# Minibinder mutations against an Erysipelothrix DUF1801 domain-containing protein

Target sequence: MEHIEQRLVHIISEIVGSPAQEYHLGKFEGLAWYLSNAETPVVSLKKYDKTVNVYAMTWSQNQELAKAVETTFGKTAIGKSCIRIRKLTPDREQVLKNVIQFEIGR

Starting binder, 84 residues: NLSPEAKEVFDFIIKMLKENGLDEKYMERVEKEFDKMSDSALEELAAMLEEYMKGLSGDEDEDFLLLALQEIVAAIKKELAANQ

Predicted structure:
């Protein structure tokens, strides 16, 4: 899980253009990225026992992007506004980059 | 005690998120309700949501709910600031 988390932090940081920040909200303890002037994160990330979850609120409304996520990660990886990542492949990394790019352009 | 207006919108928000997630169609409806609410009802709604968030457990399912509720609280606070 640590290598997956480190790789995801790199991918998200490069696209957003800023480093991850520690994020504490209630009992959520993880990482977050913000757009300029935003009061809430555009993307959040948390490591669980068997997955690293990427939380982002709007990509699932884009039907083509949602289908690409489903095809590449599988239905069981898709949560409410999150992608549960157990394993990264180059194809999964590319789809994730597209998700992050969509979120920052919203 | 709580205004009936704030409680009705609170109940709808919680049900919407648990059943559908952060759905654009339902969010448009919620935001239209914000436009109709007094500043005091909006302040009460935000406080109710923040108190609800304190009770969430930090597991995967409730972490979604926590993050989504923070988006809604931020939207309420933005509405209140715009009304000043």
């Amino acid at each position: 899980m640590e290598h997956i988390e480190q790789r995801l932090v790199h991918i998200i940081s490069e696209i957003v253009g800023s480093p991850a920040q520690e994020y504490h909200l209630g009992k959520f303890e993880g990482l977050a990225w913000y757009l300029s002037n935003a009061e809430t994160p555009v993307v959040s990330l948390k490591k669980y026992d068997k997955t690293v979850n990427v939380y982002a609120m709007t990509w699932s409304q884009n039907q083509e992007l949602a289908k690409a996520v489903e095809t590449t990660f599988g239905k069981t990886a898709i949560g409410k506004s999150c992608i549960r990542i157990r394993k990264l492949t180059p194809d999964r990394e590319q789809v994730l980059k597209n998700v992050i790019q969509f979120e920052i352009g919203r | 005690n709580l205004s009936p207006e704030a409680k009705e919108v609170f109940d709808f928000i919680i049900k919407m998120l648990k059943e559908n997630g952060l759905d654009e169609k339902y969010m448009e409806r919620v935001e239209k309700e914000f436009d109709k609410m007094s500043d005091s009802a909006l302040e009460e709604l935000a406080a109710m949501l923040e108190e609800y968030m304190k009770g969430l457990s930090g597991d995967e399912d409730e972490d979604f709910l926590l993050l989504a509720l923070q988006e809604i609280v931020a939207a309420i606070k933005k509405e209140l600031a715009a009304n000043q």

The site centered on the target's strands, which presented Y23, L25, F28 and Y55 alongside basic K46 and R84. Target loops added K27, T40, Y48, M57, K80 and S81. The binder docked mainly through helix 4 and the loop before it.

Every structure and binding outcome described here was computed, not measured. Each mutant was compared with the template, the best design up to that point.

## 1. D59Q + E60R + L67N

This mutant scored far below the starting design in silico, and no reliable complex emerged. Binder E60 had formed a salt bridge with target R84, while L67 had rested against target F28 and Y55. Arginine probably introduced repulsion, and asparagine would suit the aromatic patch poorly, but neither was tested alone. Loop residue D59 had only grazed target Y48.

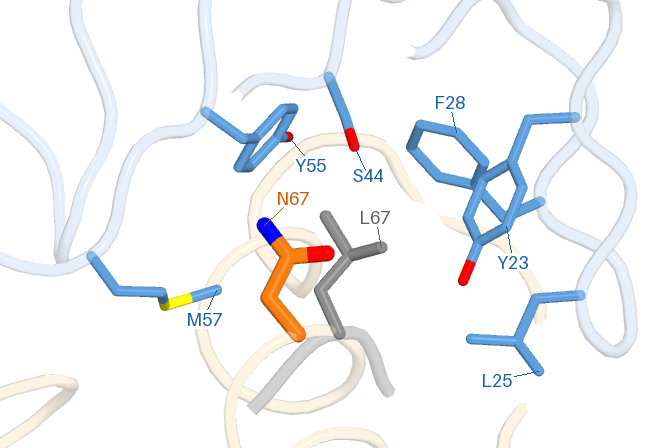
L67N is overlaid on the earlier pose near target F28 and Y55, with the old side chain gray, the new one orange and target residues blue. The close-ups each come from a single predicted structure, whose polar contacts are dashed; the text counts only contacts that most of the models share.

## 2. F64E

F64E was predicted to boost binding. In helix 4, phenylalanine had simply leaned on target K80 and S81. Glutamate hydrogen-bonded to the target backbone at K80, S81 and C82, and to the S81 side chain. This stretch likely offers a nest of donors that a carboxylate can satisfy and a phenyl ring cannot. The mutant became the template.

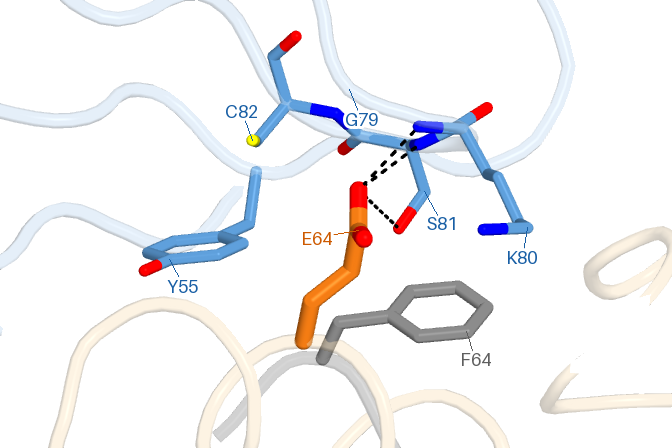
F64E is shown beside target K80, S81 and C82.

## 3. L22Y + E60Q + D63P

The predicted effect was strongly negative, with the binder's placement left uncertain. In helix 4, D63 had made a salt bridge to target K46 and a hydrogen bond to target Y48, neither possible for a proline side chain. E60Q removed the charge facing target R84, and L22Y enlarged a loop residue touching target M57. Their separate costs were unresolved.

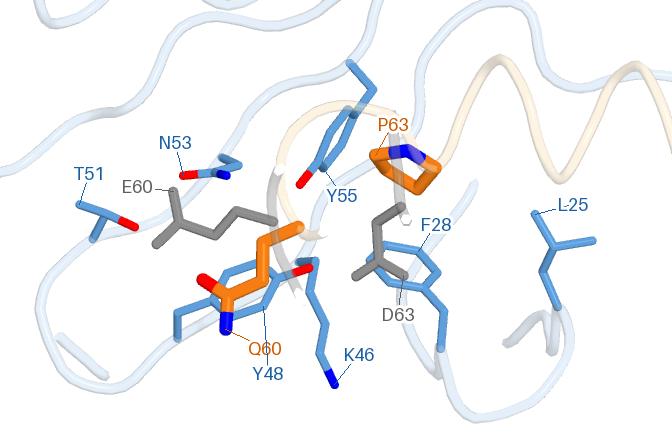
E60Q and D63P are shown near target F28, K46 and Y48.

## 4. N20H + E60P + D63H + E71P

These four mutations were expected to hurt badly, and gave no trustworthy pose. The binder lost the acids paired with target R84 and K46, along with the glutamate that hydrogen-bonded to target T40. Proline at 71, well inside helix 4, may also have disrupted the helix. N20, in helix 1, had been peripheral.

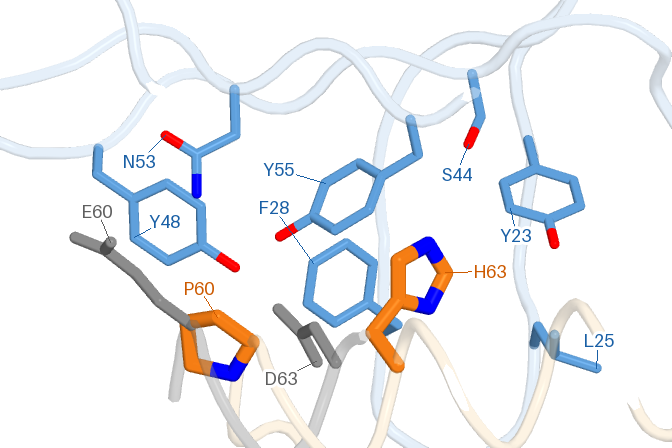
D63H and E60P are shown near target F28, Y48 and Y55.

## 5. G58Y

G58Y underperformed the template by a wide margin in silico. The loop glycine had hydrogen-bonded through its backbone to target K46. Tyrosine gave up that bond and instead packed against and hydrogen-bonded to target K27. Glycine may permit a loop shape that a bulky residue cannot adopt, and the new contacts apparently did not compensate.

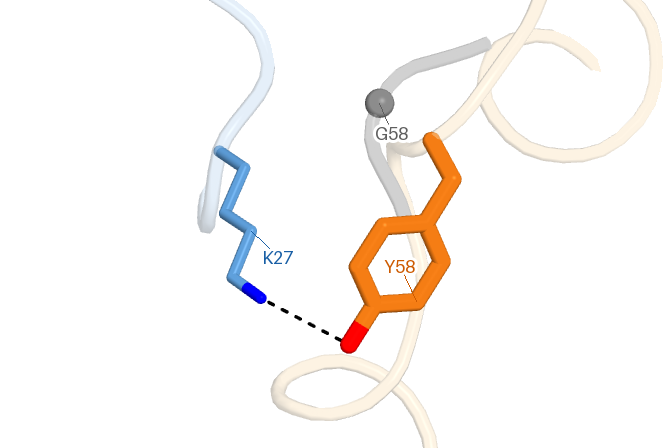
G58Y is shown next to target K27.

## 6. E60Y + E64S + L67V

Predicted binding was sharply diminished, and the docking became uncertain. All three positions lay in helix 4. Tyrosine could not keep the salt bridge to target R84, serine was probably too short to span the target's K80–C82 backbone, and valine offered less surface to target F28 and Y55. Any of these could have contributed.

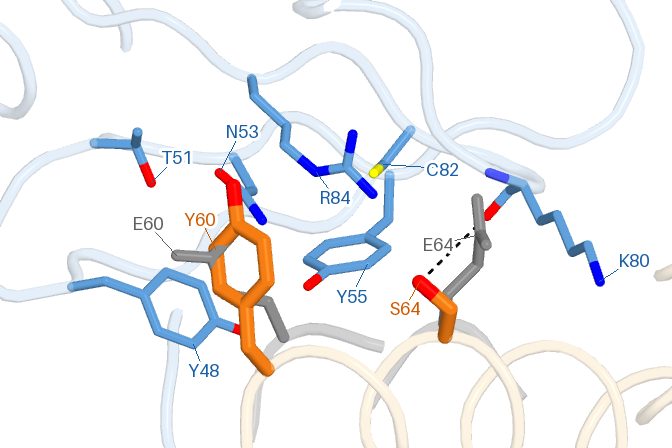
E60Y and E64S are shown near target Y48, K80, C82 and R84.

## 7. D63L

On its own, D63L had a large negative predicted effect and left no dependable pose. Leucine could in principle still pack against target F28, but could neither pair with target K46 nor hydrogen-bond to target Y48. This suggested that the polar bonds were what mattered at binder position 63, and that losing them might have sufficed to sink mutants 3 and 4.

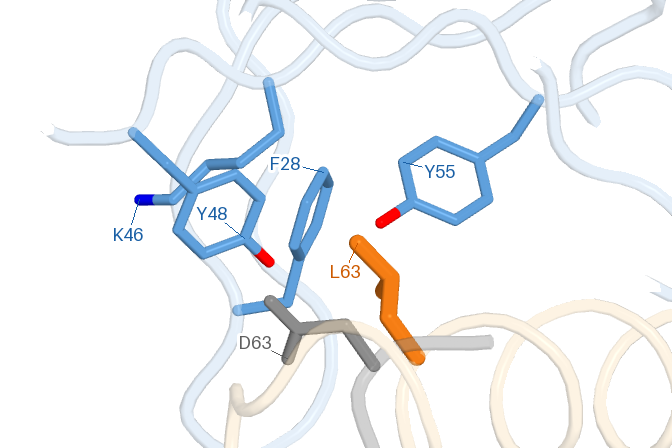
D63L is shown among target F28, K46, Y48 and Y55.

## 8. L22E + K54E + L56Y + L67F

The mutant scored far below the template in silico, without a settled binding mode. Phenylalanine kept binder position 67 hydrophobic but may have crowded target F28 and Y55, while L22E put a charge beside nonpolar target M57. Binder K54 and L56 had only brushed target K27. No single cause could be assigned.

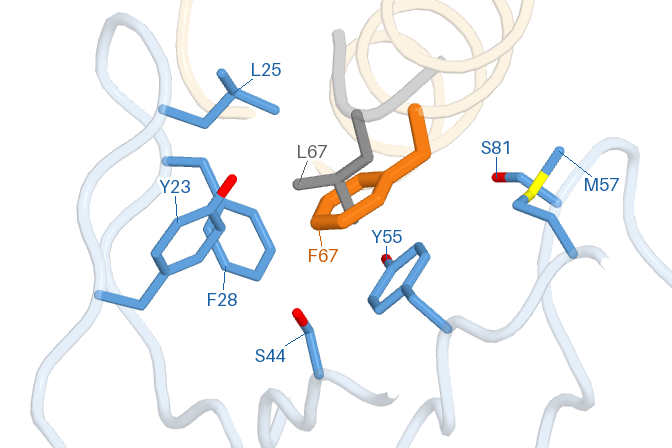
L67F is shown among target Y23, L25, F28 and Y55.

## 9. S57R + D63E + E64P

This combination was expected to hurt considerably, and the model could not place it reliably. Proline removed the binder carboxylate that engaged target K80–C82. D63E kept its charge, though the extra methylene may have misaligned it with target K46 and Y48. S57R added a positive loop residue near target K27.

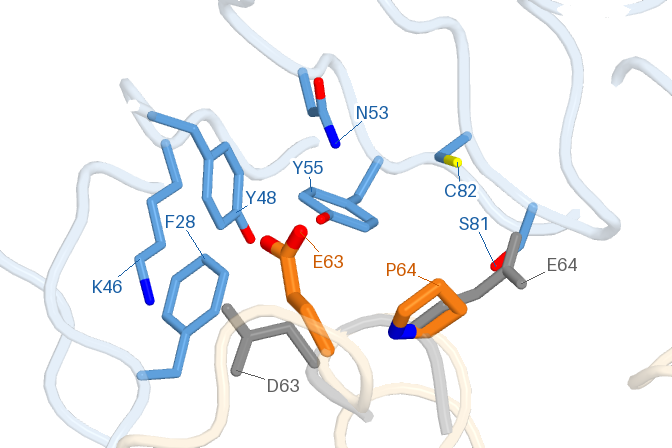
E64P and D63E are overlaid on the earlier pose near target K46, Y48, S81 and C82.

## 10. L56H + S57D + E64D

These mutations were predicted to diminish binding greatly. The shorter aspartate at binder position 64 still bonded to target K80 and S81, but no longer to the C82 backbone, suggesting insufficient reach. In the binder loop, D57 gained a hydrogen bond to the target K27 backbone, while H56 had no stable contact. Two other links disappeared: binder G58 to target K46, and a salt bridge from binder D61 to target R84.

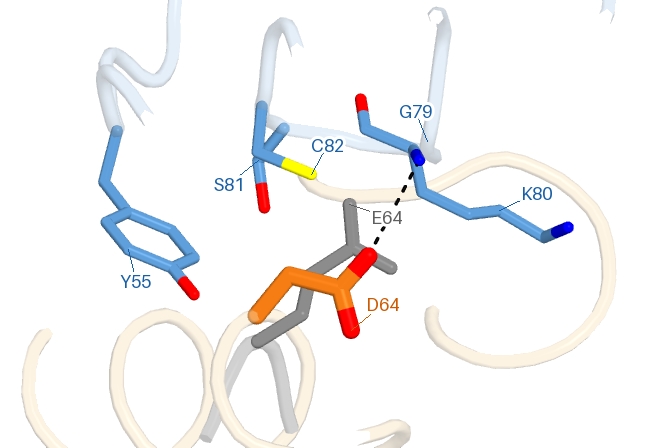
E64D is shown beside target Y55, K80, S81 and C82.

## 11. L22P + E60P + L65I + E71H

The mutant outperformed the template in silico and replaced it. Binder P22 kept the contact with target M57 and added target S81. P60 gave up a salt bridge to target R84, but stayed against target Y48 and made a backbone hydrogen bond to target Y55. Proline often fits the start of a helix, and its tolerance here suggested that other mutations had undone mutant 4.

Binder H71 retained the contacts with target T40 and M57 and added a hydrogen bond to the target P41 backbone. I65, like the leucine before it, made no consistent contact. The gain could not be credited to any one mutation.

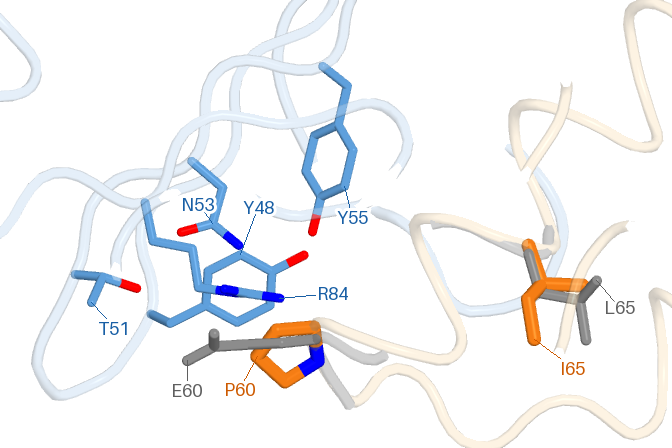
E60P and L65I are shown with target Y48, Y55 and R84.

## 12. E64Y + L66W + L67V

The predicted effect was heavily negative, and no credible complex formed. Tyrosine was unlikely to reproduce the glutamate's hydrogen bonds to target K80–C82. Tryptophan added bulk against target L25 and F28, while valine shortened a side chain that by then touched target Y23, F28 and Y55. Lost bonds and poorer packing were both plausible causes.

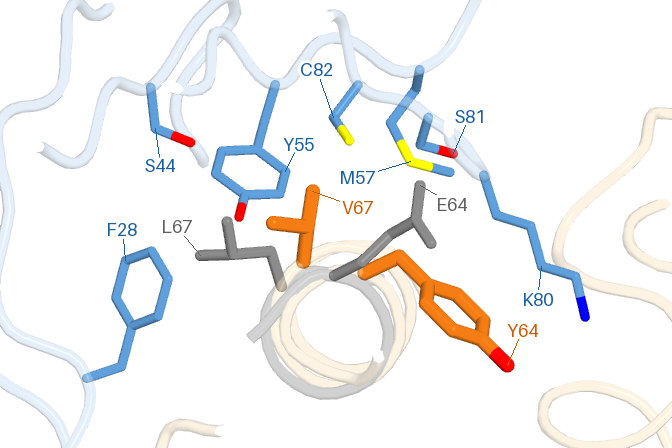
E64Y and L67V are shown near target F28, Y55, K80 and S81.

## 13. M53I + D59S + A74M

This set was expected to help, and it became the template. In helix 4, A74 had scarcely reached target T40, whereas the longer methionine packed against both target E39 and T40. I53, in helix 3, preserved the contact with target L25, and S59 remained marginal near target Y48. Binder L56 also gained a backbone hydrogen bond to target K27. The extended packing was a plausible contributor, though never isolated.

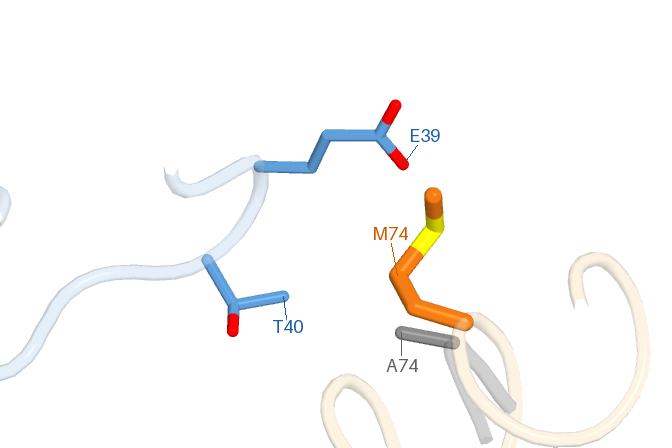
A74M is shown beside target E39 and T40.

## 14. G21D

G21D scored below the template in silico. The loop glycine had been just within reach of target K80, but aspartate found no lasting partner. Neighboring binder P22 lost its contacts with target M57 and S81, and binder L56 lost its bond to target K27. Small gains around binder D63 and E64 apparently fell short. Replacing glycine may have reshaped the loop that positioned P22.

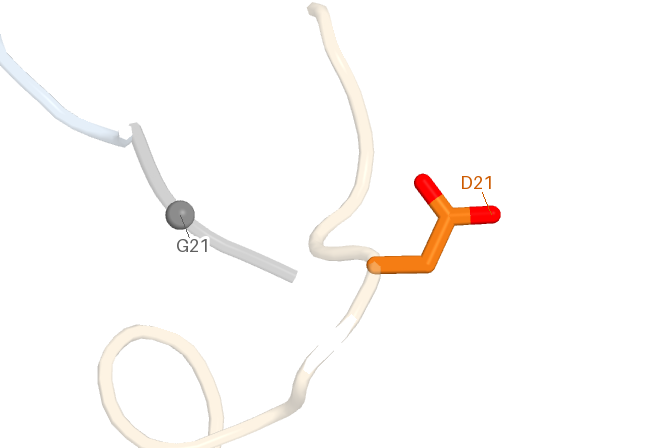
G21D is shown with the old binder overlaid on the new pose and no target residue close enough to draw.

## 15. L17I + E24A + K54E + L67D

These mutations were predicted to diminish binding severely, leaving the pose undetermined. Binder L67 had nestled among target Y23, F28, S44 and Y55, where burying a charged aspartate would be costly. That was the likeliest explanation, since the other three binder positions, in helices 1 to 3, had made only glancing contacts.

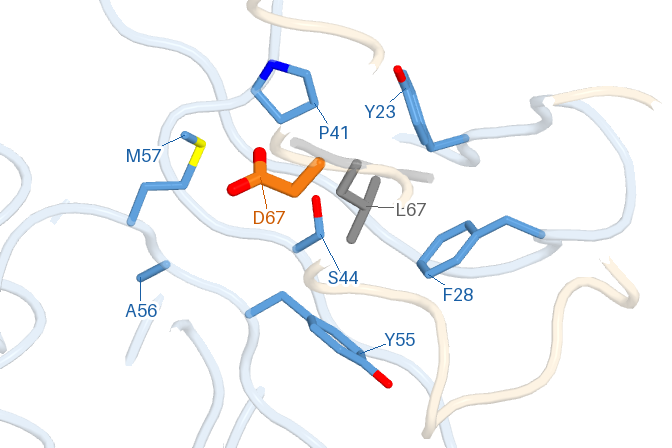
L67D is overlaid on the earlier pose among target Y23, F28, S44 and Y55.

## 16. L66A

L66A left predicted binding essentially unchanged, and the template was kept. Leucine had packed against target L25 and F28, whereas alanine only skimmed L25. Binder A68 picked up a contact with target M57. The lost packing seemed dispensable, a reminder that a visible contact need not contribute much.

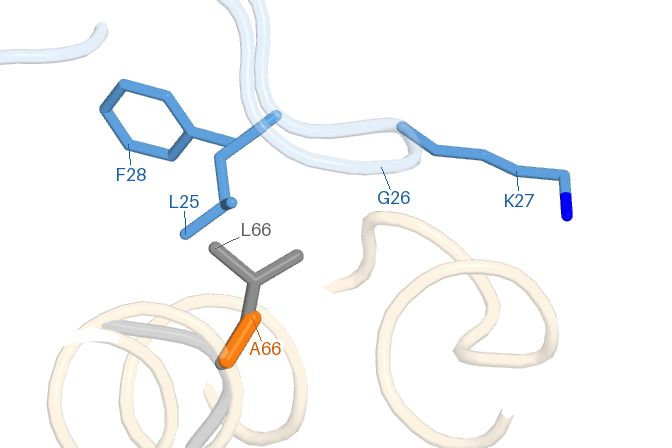
L66A is shown near target L25 and F28.

## 17. S57D

The predicted effect of S57D was neutral, so it was not carried forward. Both serine and aspartate sat at the fringe of target K27, and the added charge formed no salt bridge. This pointed toward E64D or L56H as the trouble in mutant 10, although the template had changed since then.

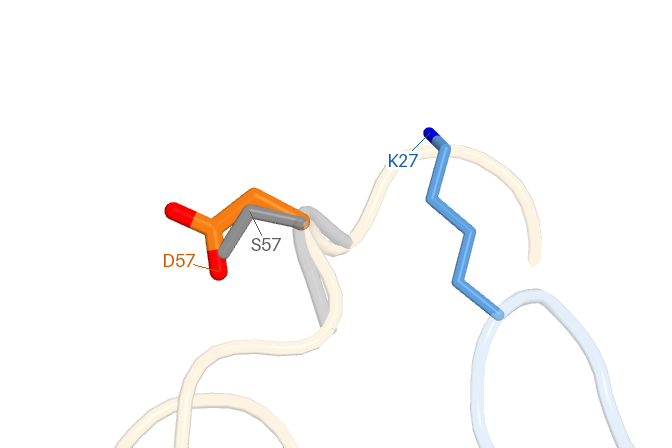
S57D is shown near target K27.

## The best design

Mutant 13 was the overall best, scoring far above the starting design in silico with a confidently modelled interface. It carried L22P + M53I + D59S + E60P + F64E + L65I + E71H + A74M.

Final sequence: NLSPEAKEVFDFIIKMLKENGPDEKYMERVEKEFDKMSDSALEELAAMLEEYIKGLSGSPDEDEILLALQHIVMAIKKELAANQ

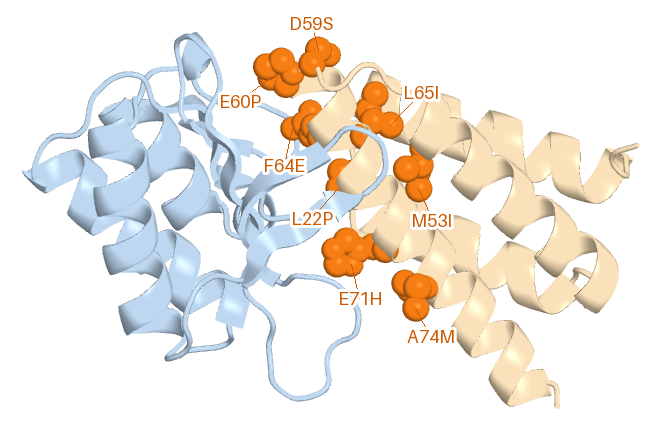
The final complex is shown with the target pale blue, the binder pale orange and side chains that differ from the start as orange spheres.

## What this target wants

The predictions favored two acidic anchors on binder helix 4: aspartate at 63 for target K46 and Y48, and glutamate at 64 for the target's K80–C82 backbone. Single mutations supported both. Leucine at 67 filled the patch formed by target Y23, F28 and Y55. Every mutant replacing it fared far worse in silico, though always with other changes present.

Around that core, the favored design used binder P60 against target Y48, D61 against target R84, and H71 and M74 around target T40. Binder I53 and Q70 covered target L25, and P22 met target M57 and S81. These had less individual support, while positions 57 and 66 each tolerated a substitution.

The predictions argued for keeping the binder's loop glycines at 21 and 58, and against removing either acidic anchor. More tentatively, they disfavored changing the length of those acids, placing proline deep in helix 4, or making position 67 polar, smaller or bulkier.